# Reading the interface of a minibinder against a Sporichthya hemerythrin domain-containing protein

The target, a hemerythrin domain-containing protein from Sporichthya: MNSARQPADDLVDITDLILTEHDAFRRGFAALDKVLGPDVEPSQHARRLSEVWLPLAAHLERHAAAEEEVVFPALLRFGNNAEHETLDAVGDHNDIRDAVREAAQHPAGSPDWWKAVDRARAENSHHMTEEEDEALPDLRRHTTREQRLEIGLAFLSAMARLRDRPPTGNTDPREFLARHRQRGSAEPLRRS

The starting minibinder, 63 residues long: SEPKKEALEFFKEVEKEFPKKGASGPELYEILLAIAEKIEDKYPDDAKKILRYVFKLLIKELR

Structure prediction before any mutation:
Amino acid sequence: MNSARQPADDLVDITDLILTEHDAFRRGFAALDKVLGPDVEPSQHARRLSEVWLPLAAHLERHAAAEEEVVFPALLRFGNNAEHETLDAVGDHNDIRDAVREAAQHPAGSPDWWKAVDRARAENSHHMTEEEDEALPDLRRHTTREQRLEIGLAFLSAMARLRDRPPTGNTDPREFLARHRQRGSAEPLRRS
Amino acid sequence: SEPKKEALEFFKEVEKEFPKKGASGPELYEILLAIAEKIEDKYPDDAKKILRYVFKLLIKELR
């Protein structure tokens, strides 16, 4: 969403919601870069970094799960290049989840912690750019405003439900695609 | 029926928290998500239905 005034029904358009989420992630990673200013004592580093990182990491996982429940199925239903876009996007989500999990294995502020956080940043930046340049325009081009409002409502509901849930695990992109190729998830596929 | 009645009562409880005309997009999103979270907590079995009715009331209020 941009900072222009708008009616509430325009603000739950799924494309605007996702852009608002992307802006929040960009600002979250920028805030992480600023948390250790020159006046912060070394004994405070891990706490200050964790106060910013842990909510950001939880938000990354919540966002990915909500997109997989709502946005990617909508993209497969309406989009023109949806299978390719979805395979890439689920793969990106798995890379982000792996980086978040790796960060959790290291003390905040350690070199290995920063390596994992920077990987999450890079993978998420790549993912956001692909959605902004391809998936969201594809969805917008092939949906009506009313359809995008309904998808947006479903996304808000999913985000709300997922607030305090454990992180979802990785999903094989091809299994995801097969599960949603027809009428949603009538029968999960479990082949590797 | 009951989801519509529950949505109306919920809306009255929280309408002072709703954004005024002119709120920025990010401000409005944060409030809508917070409202959706409260609905999920209070009405977990009917949350999507309740949210839909609350959203319709919100649109009418903001117009």
């Amino acid at each position: 969403m941009n900072s222009a005034r708008q009616p509430a029904d325009d603000l739950v358009d799924i494309t605007d919601l996702i852009l608002t989420e992307h802006d929040a992630f960009r600002r979250g990673f920028a805030a992480l870069d600023k948390v250790l200013g020159p006046d912060v004592e070394p004994s405070q580093h891990a706490r200050r970094l964790s106060e910013v990182w842990l909510p950001l990491a939880a938000h990354l996982e919540r966002h990915a799960a909500a997109e997989e429940e709502v946005v990617f199925p909508a993209l497969l239903r309406f989009g023109n290049n949806a299978e390719h876009e979805t395979l890439d996007a689920v793969g990106d989500h798995n890379d982000i989840r792996d980086a978040v999990r790796e960060a959790a294995q290291h003390p905040a502020g350690s070199p290995d912690w920063w390596k994992a956080v920077d990987r999450a940043r890079a993978e998420n930046s790549h993912h956001m750019t692909e959605e902004e340049d391809e998936a969201l325009p594809d969805l917008r081009r092939h949906t009506t405003r009313e359809q995008r409002l309904e998808i947006g409502l479903a996304f808000l509901s999913a985000m709300a439900r997922l607030r305090d849930r454990p992180p979802t695990g990785n999903t094989d992109p091809r299994e995801f695609l097969a599960r949603h190729r027809q009428r949603g998830s009538a029968e999960p596929l479990r082949r590797s | 029926s009951e989801p519509k009645k529950e949505a109306l009562e919920f809306f009255k409880e929280v309408e002072k928290e709703f954004p005024k005309k002119g709120a920025s997009g990010p401000e409005l999103y944060e409030i809508l998500l917070a409202i959706a979270e409260k609905i999920e907590d209070k009405y977990p079995d009917d949350a999507k239905k309740i949210l839909r009715y609350v959203f319709k009331l919100l649109i009418k209020e903001l117009r």

The site lay mainly on target helices near the two ends of the sequence. It offered nonpolar side chains, including Leu11, Val12, Leu17, Leu153 and Leu156, along with charged ones such as Glu21, Arg62, Glu150 and Arg163. The binder met this surface with its second and third helices, combining hydrophobic packing with salt bridges.

Nothing was tested at the bench; all structures and effects on binding were computed. Each design was made from, and compared with, the best one so far, called the working design.

## 1. p.Leu62Phe

The p.Leu62Phe replacement was predicted to destabilize the complex severely. Binder Leu62, at the end of helix 3, had rested against target Ala8, and the variant could not be placed reliably on the target. A rigid aromatic ring may have fitted this spot less well than leucine, although both are hydrophobic. The starting sequence remained the working design.

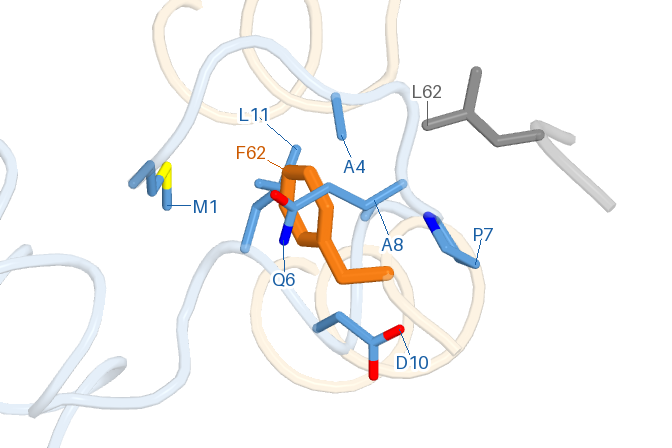
The p.Leu62Phe variant laid onto the earlier pose near target Pro7, Ala8 and Leu11, with the old side chain gray, the new one orange and target residues blue. Each close-up shows one of several predicted models, with close polar atoms joined by dashes; the text follows the consensus of the predictions, so the two can differ.

## 2. p.Tyr29Phe/p.Phe55His

Predicted affinity for the p.Tyr29Phe/p.Phe55His variant fell steeply. Binder Tyr29 had lain against target Leu17, Thr20, Glu21 and Leu156, hydrogen-bonding to Glu21, while binder Phe55 had covered target Val12 and Leu153.

No convincing bound arrangement emerged. Phenylalanine lacks tyrosine's hydroxyl, and histidine brings polarity to a greasy patch, so either change could have been responsible. Neither was kept.

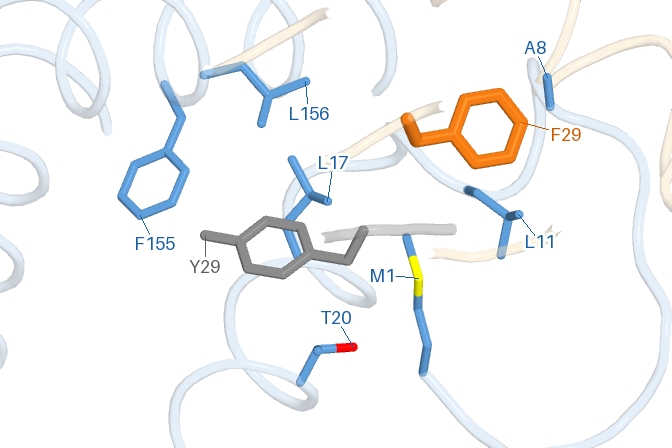
The p.Tyr29Phe replacement overlaid on the earlier pose, with target Leu17, Thr20, Phe155 and Leu156.

## 3. p.Lys21Tyr/p.Arg52Val

With p.Lys21Tyr/p.Arg52Val, modelled binding weakened greatly. Binder Lys21, in a loop, had only grazed target Arg5, whereas Arg52 in helix 3 had formed a salt bridge with target Glu150 and leaned on Leu153.

The variant's position on the target was uncertain. Valine has neither the charge nor the reach of arginine, which suggested a cause, but the new tyrosine could also have contributed. The pair was dropped.

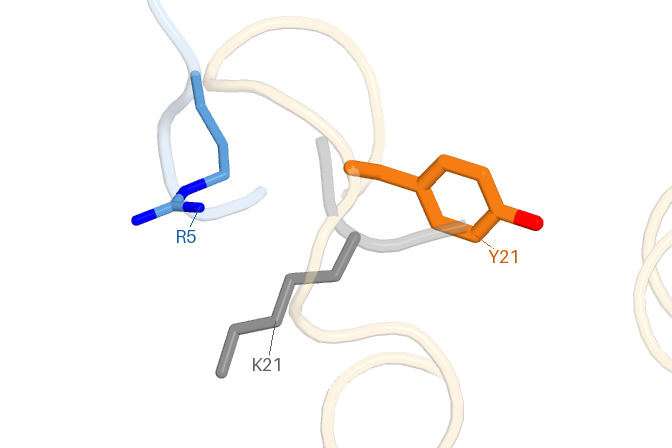
The p.Lys21Tyr replacement overlaid on the earlier pose beside target Arg5.

## 4. p.Glu40Asp/p.Arg52Gln

The p.Glu40Asp/p.Arg52Gln pair was strongly unfavorable for predicted binding. Binder Glu40, in helix 2, had packed against target Ala160 and Arg161, and aspartate shortened that side chain. Glutamine at binder position 52 removed the charge that had paired with target Glu150.

No dependable complex was obtained, and both replacements were discarded. Suspicion again fell on the loss of Arg52, though it had again come with another change.

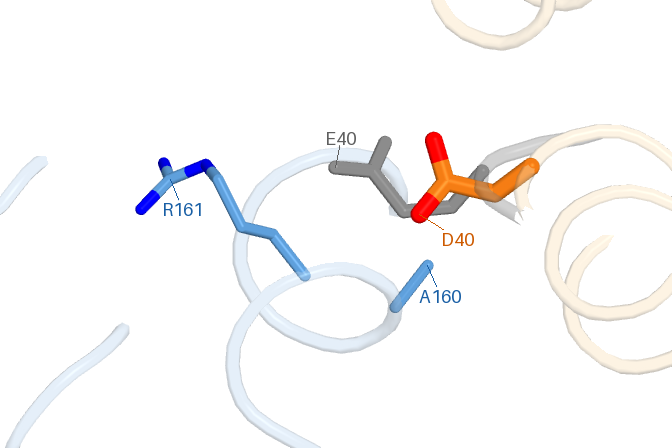
The p.Glu40Asp replacement superimposed on the earlier pose, with target Ala160 and Arg161.

## 5. p.Ala36Leu/p.Glu37Asp

The prediction classed p.Ala36Leu/p.Glu37Asp as strongly affinity-reducing. In binder helix 2, Ala36 had lightly touched target Leu156 and Ala160. Its neighbor Glu37 had formed salt bridges with target Arg62 and Arg163 while packing against Ala160 and Arg163.

The variant had no well-defined placement. Leucine may have crowded the facing helix, or the shorter acid may have fitted poorly. The working design did not change.

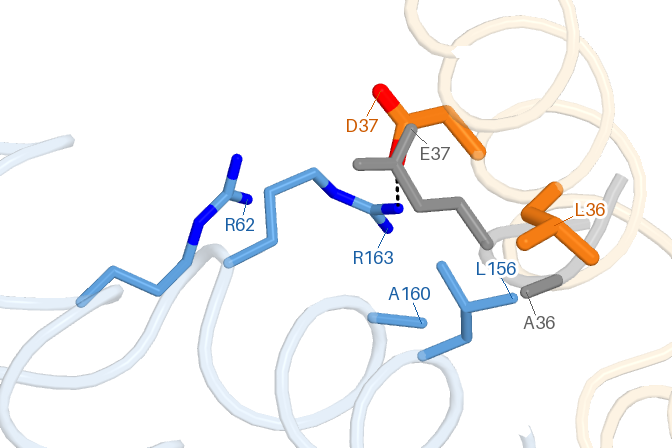
The p.Ala36Leu/p.Glu37Asp replacements with target Arg62, Leu156, Ala160 and Arg163.

## 6. p.Gly25Lys/p.Glu40Gln

The computed outcome of p.Gly25Lys/p.Glu40Gln was a more stable complex. Binder Gly25, early in helix 2, had only brushed target Ala4 and Leu11, but lysine reached target Asp16 and formed a salt bridge. Binder Gln40 preserved the packing against target Ala160 and Arg161, and binder Ile59 gained contact with target Ala8.

The new charge pair was a plausible source of the gain, while glutamine retained glutamate's length without its charge. Their contributions were not separated, and both entered the working design.

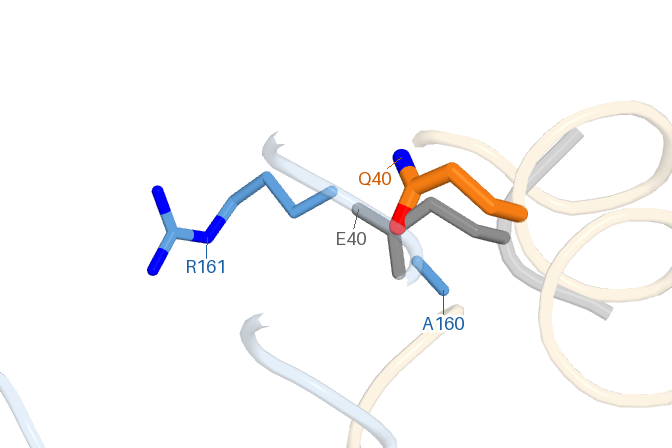
The p.Glu40Gln replacement beside target Ala160 and Arg161.

## 7. p.Gln40Trp/p.Leu62Ile

Predicted affinity for p.Gln40Trp/p.Leu62Ile dropped sharply. Binder Gln40 had met target Ala160 and Arg161, and binder Leu62 had met target Ala8; the new contacts could not be assigned reliably. Tryptophan adds considerable bulk, and isoleucine branches closer to the backbone than leucine, so either might have disturbed the fit. Both were set aside.

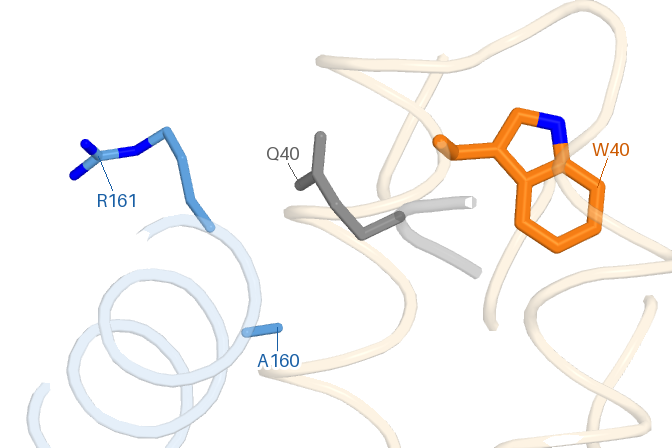
The p.Gln40Trp replacement laid onto the earlier pose near target Ala160 and Arg161.

## 8. p.Leu51Phe/p.Lys56Arg

With p.Leu51Phe/p.Lys56Arg, binding was expected to be much weaker. In binder helix 3, Leu51 had sat against target Ser157, while Lys56 had no persistent partner on the target. The variant found no clear binding position. Crowding by the larger ring seemed the likelier explanation, but the pair could not establish that, and it was not carried forward.

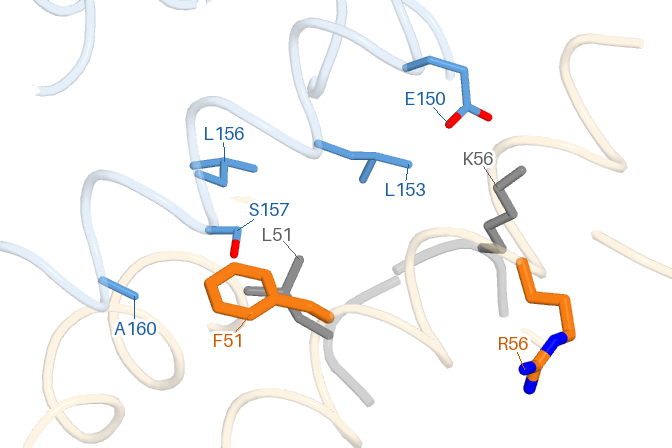
The p.Leu51Phe/p.Lys56Arg replacements overlaid on the earlier pose, with target Glu150, Leu153, Leu156 and Ser157.

## 9. p.Ala36Pro/p.Asp41Glu

The p.Ala36Pro/p.Asp41Glu combination was highly unfavorable for modelled binding. In the working design, binder Ala36 had skimmed target Leu156 and Ala160, and binder Asp41 had only just reached target Arg163.

No trustworthy complex resulted. Proline lacks the backbone hydrogen-bond donor that a helix uses and may have distorted helix 2, although an effect of the longer acid could not be excluded. Neither was retained.

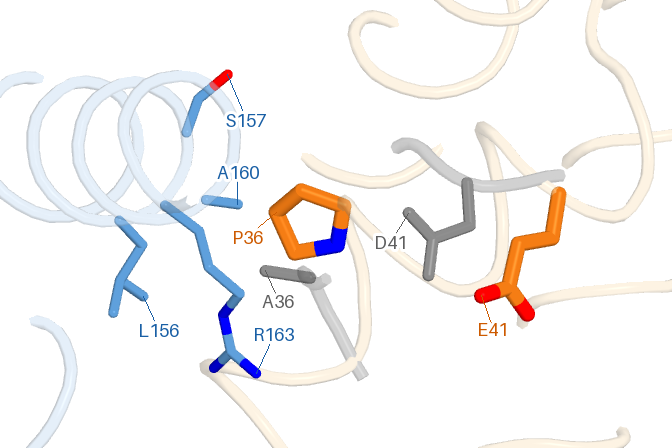
The p.Ala36Pro/p.Asp41Glu replacements with target Leu156, Ser157, Ala160 and Arg163.

## 10. p.Leu28Tyr

The p.Leu28Tyr mutant was predicted to be strongly affinity-reducing. Binder Leu28, in helix 2, had packed against target Leu11, and this single replacement left the binder without a credible placement. A compact contact between leucines probably could not accommodate a larger ring with a polar tip. Leu28 stayed.

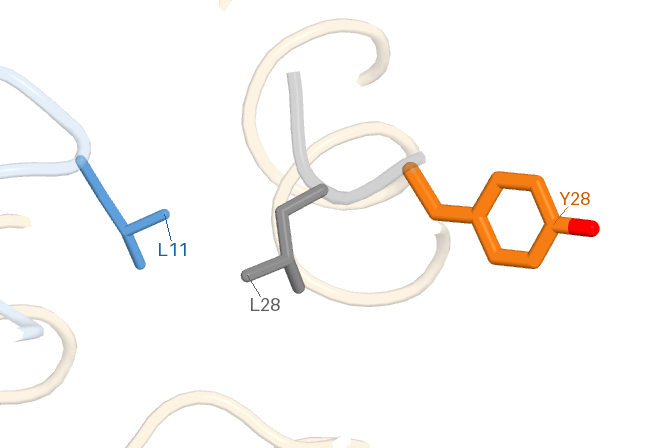
The p.Leu28Tyr variant superimposed on the earlier pose beside target Leu11.

## 11. p.Lys5Arg

The p.Lys5Arg replacement left the computed stability of the complex about the same. Position 5 lay in binder helix 1, where neither lysine nor arginine made lasting contact with the target. Exchanging one positive side chain for another there presumably changed little that mattered, and the working design kept its lysine.

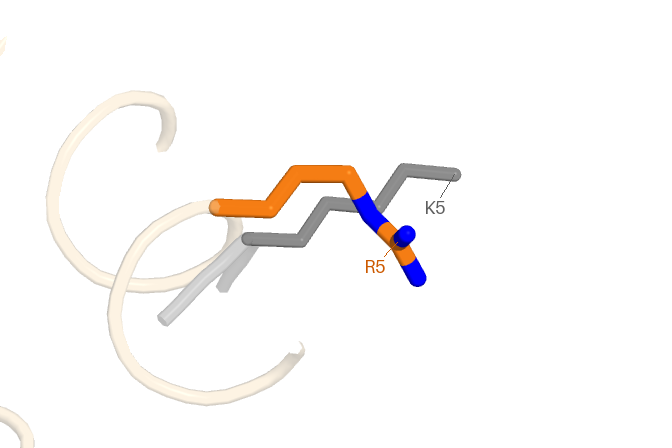
The p.Lys5Arg replacement, with no target residue near enough to be drawn.

## 12. p.Glu37Asp

Predicted affinity for p.Glu37Asp alone went down by a large margin. Binder Asp37 still formed salt bridges with target Arg62 and Arg163 and still packed against Arg163, but no longer against Ala160. Elsewhere, binder Leu33 lost target Met159 and binder Phe55 lost target Leu156, which binder Leu51 now contacted.

Keeping the charge was therefore not enough. A side chain shorter by one methylene may have held its salt bridges at the expense of the surrounding packing. This could also help explain design 5, without clearing p.Ala36Leu. Glu37 was retained.

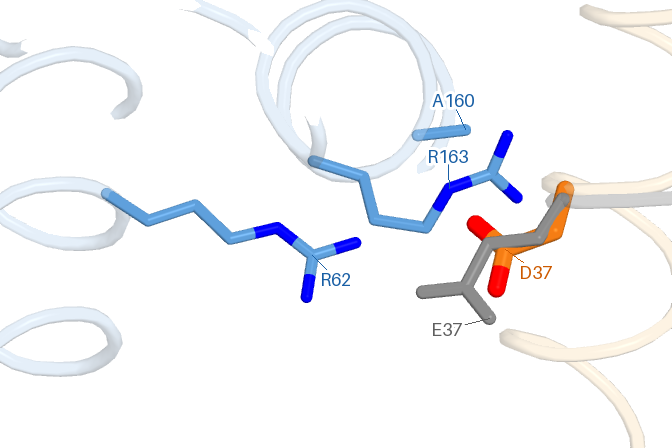
The p.Glu37Asp replacement with target Arg62, Ala160 and Arg163.

## 13. p.Lys48Leu

With p.Lys48Leu, predicted binding improved. Binder Lys48, in helix 3, had made only glancing contact with target Ser157, whereas leucine settled against Leu153, Ala154 and Ser157. Binder Phe55 lost its contact with target Leu156, apparently an affordable cost.

A nonpolar side chain probably suited this largely nonpolar patch better than a flexible, charged one. The replacement joined the working design.

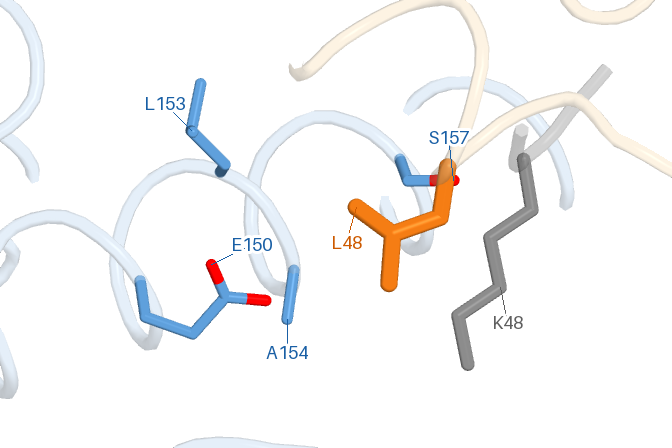
The p.Lys48Leu replacement with target Glu150, Leu153, Ala154 and Ser157.

## 14. p.Arg52His

The p.Arg52His replacement was very unfavorable for computed binding. Binder Arg52 had both packed against target Glu150 and formed a salt bridge with it; with histidine, no reliable bound arrangement remained.

Histidine is shorter and mostly uncharged at neutral pH, so it probably could not maintain that pairing. This design isolated the importance of Arg52, which designs 3 and 4 had only suggested, and arginine stayed.

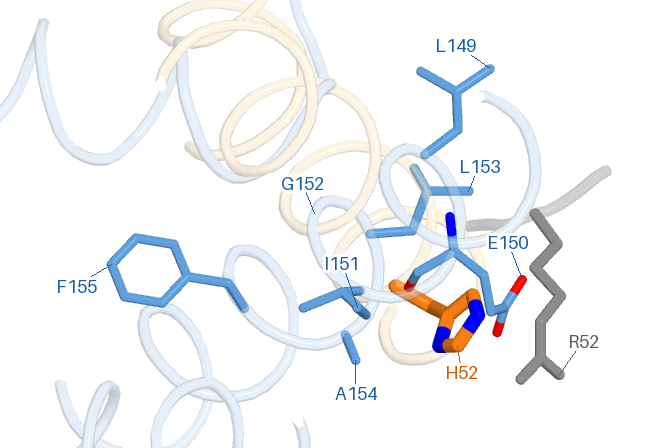
The p.Arg52His variant laid onto the earlier pose near target Glu150, Leu153 and Ala154.

## 15. p.Lys5Arg/p.Ala47Leu

The p.Lys5Arg/p.Ala47Leu mutant was classed as strongly affinity-reducing in the prediction. Binder Lys5 had lacked a regular target contact, and binder Ala47, in helix 3, had scarcely reached target Ser157. The variant could not be positioned with confidence.

Because p.Lys5Arg alone had been roughly neutral in an earlier working design, p.Ala47Leu was the likelier cause. The faint original contact did not explain so large a loss, though leucine may have crowded the interface or the binder's own fold. Both were rejected.

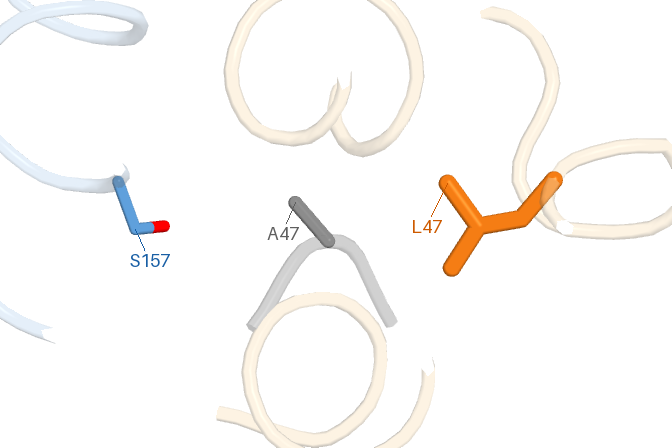
The p.Ala47Leu replacement overlaid on the earlier pose beside target Ser157.

## The resulting design

The best design overall was design 13, carrying p.Gly25Lys/p.Glu40Gln/p.Lys48Leu. It was predicted to bind better than the starting minibinder, and its interface was modelled with confidence.

Final sequence: SEPKKEALEFFKEVEKEFPKKGASKPELYEILLAIAEKIQDKYPDDALKILRYVFKLLIKELR

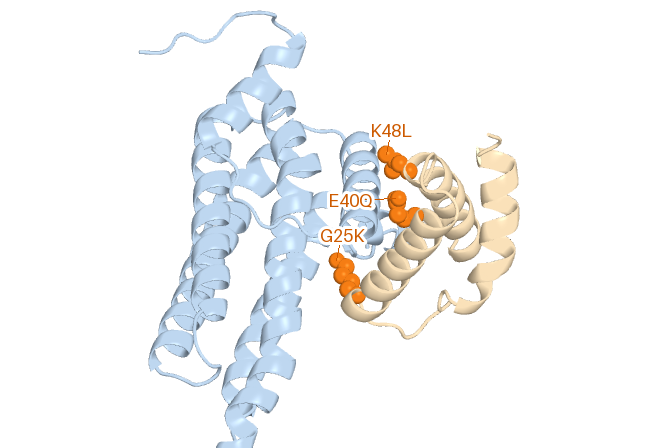
The whole final complex, with the target pale blue, the binder pale orange and the side chains from p.Gly25Lys/p.Glu40Gln/p.Lys48Leu as orange spheres.

## What this target wanted from a binder

The predictions favored a hydrophobic face across binder helices 2 and 3. Leu28 and Leu32 covered target Leu11, Leu33 met target Met159, and Leu48, Leu51 and Phe55 gathered around target Leu153. Binder Ile59 and Leu62 lay against target Ala8, while binder Tyr29 combined aromatic packing with a hydrogen bond to target Glu21. Leucine at position 48 was the only gain traced to a single replacement.

Around that face, the predictions favored long, complementary charged side chains: Glu37 for target Arg62 and Arg163, and Arg52 for target Glu150. Binder Lys25, facing target Asp16, was favored in combination with Gln40.

The clearest changes to avoid were shortening binder Glu37, giving up Arg52 and putting tyrosine at position 28. Extra bulk at binder positions 47 and 62 also looked costly. Larger residues at 36, 40 and 51, proline in helix 2, and changes to Tyr29 or Phe55 were disfavored only in pairs, so those warnings were less certain. In these models, side-chain length and shape mattered even when charge or hydrophobic character was preserved.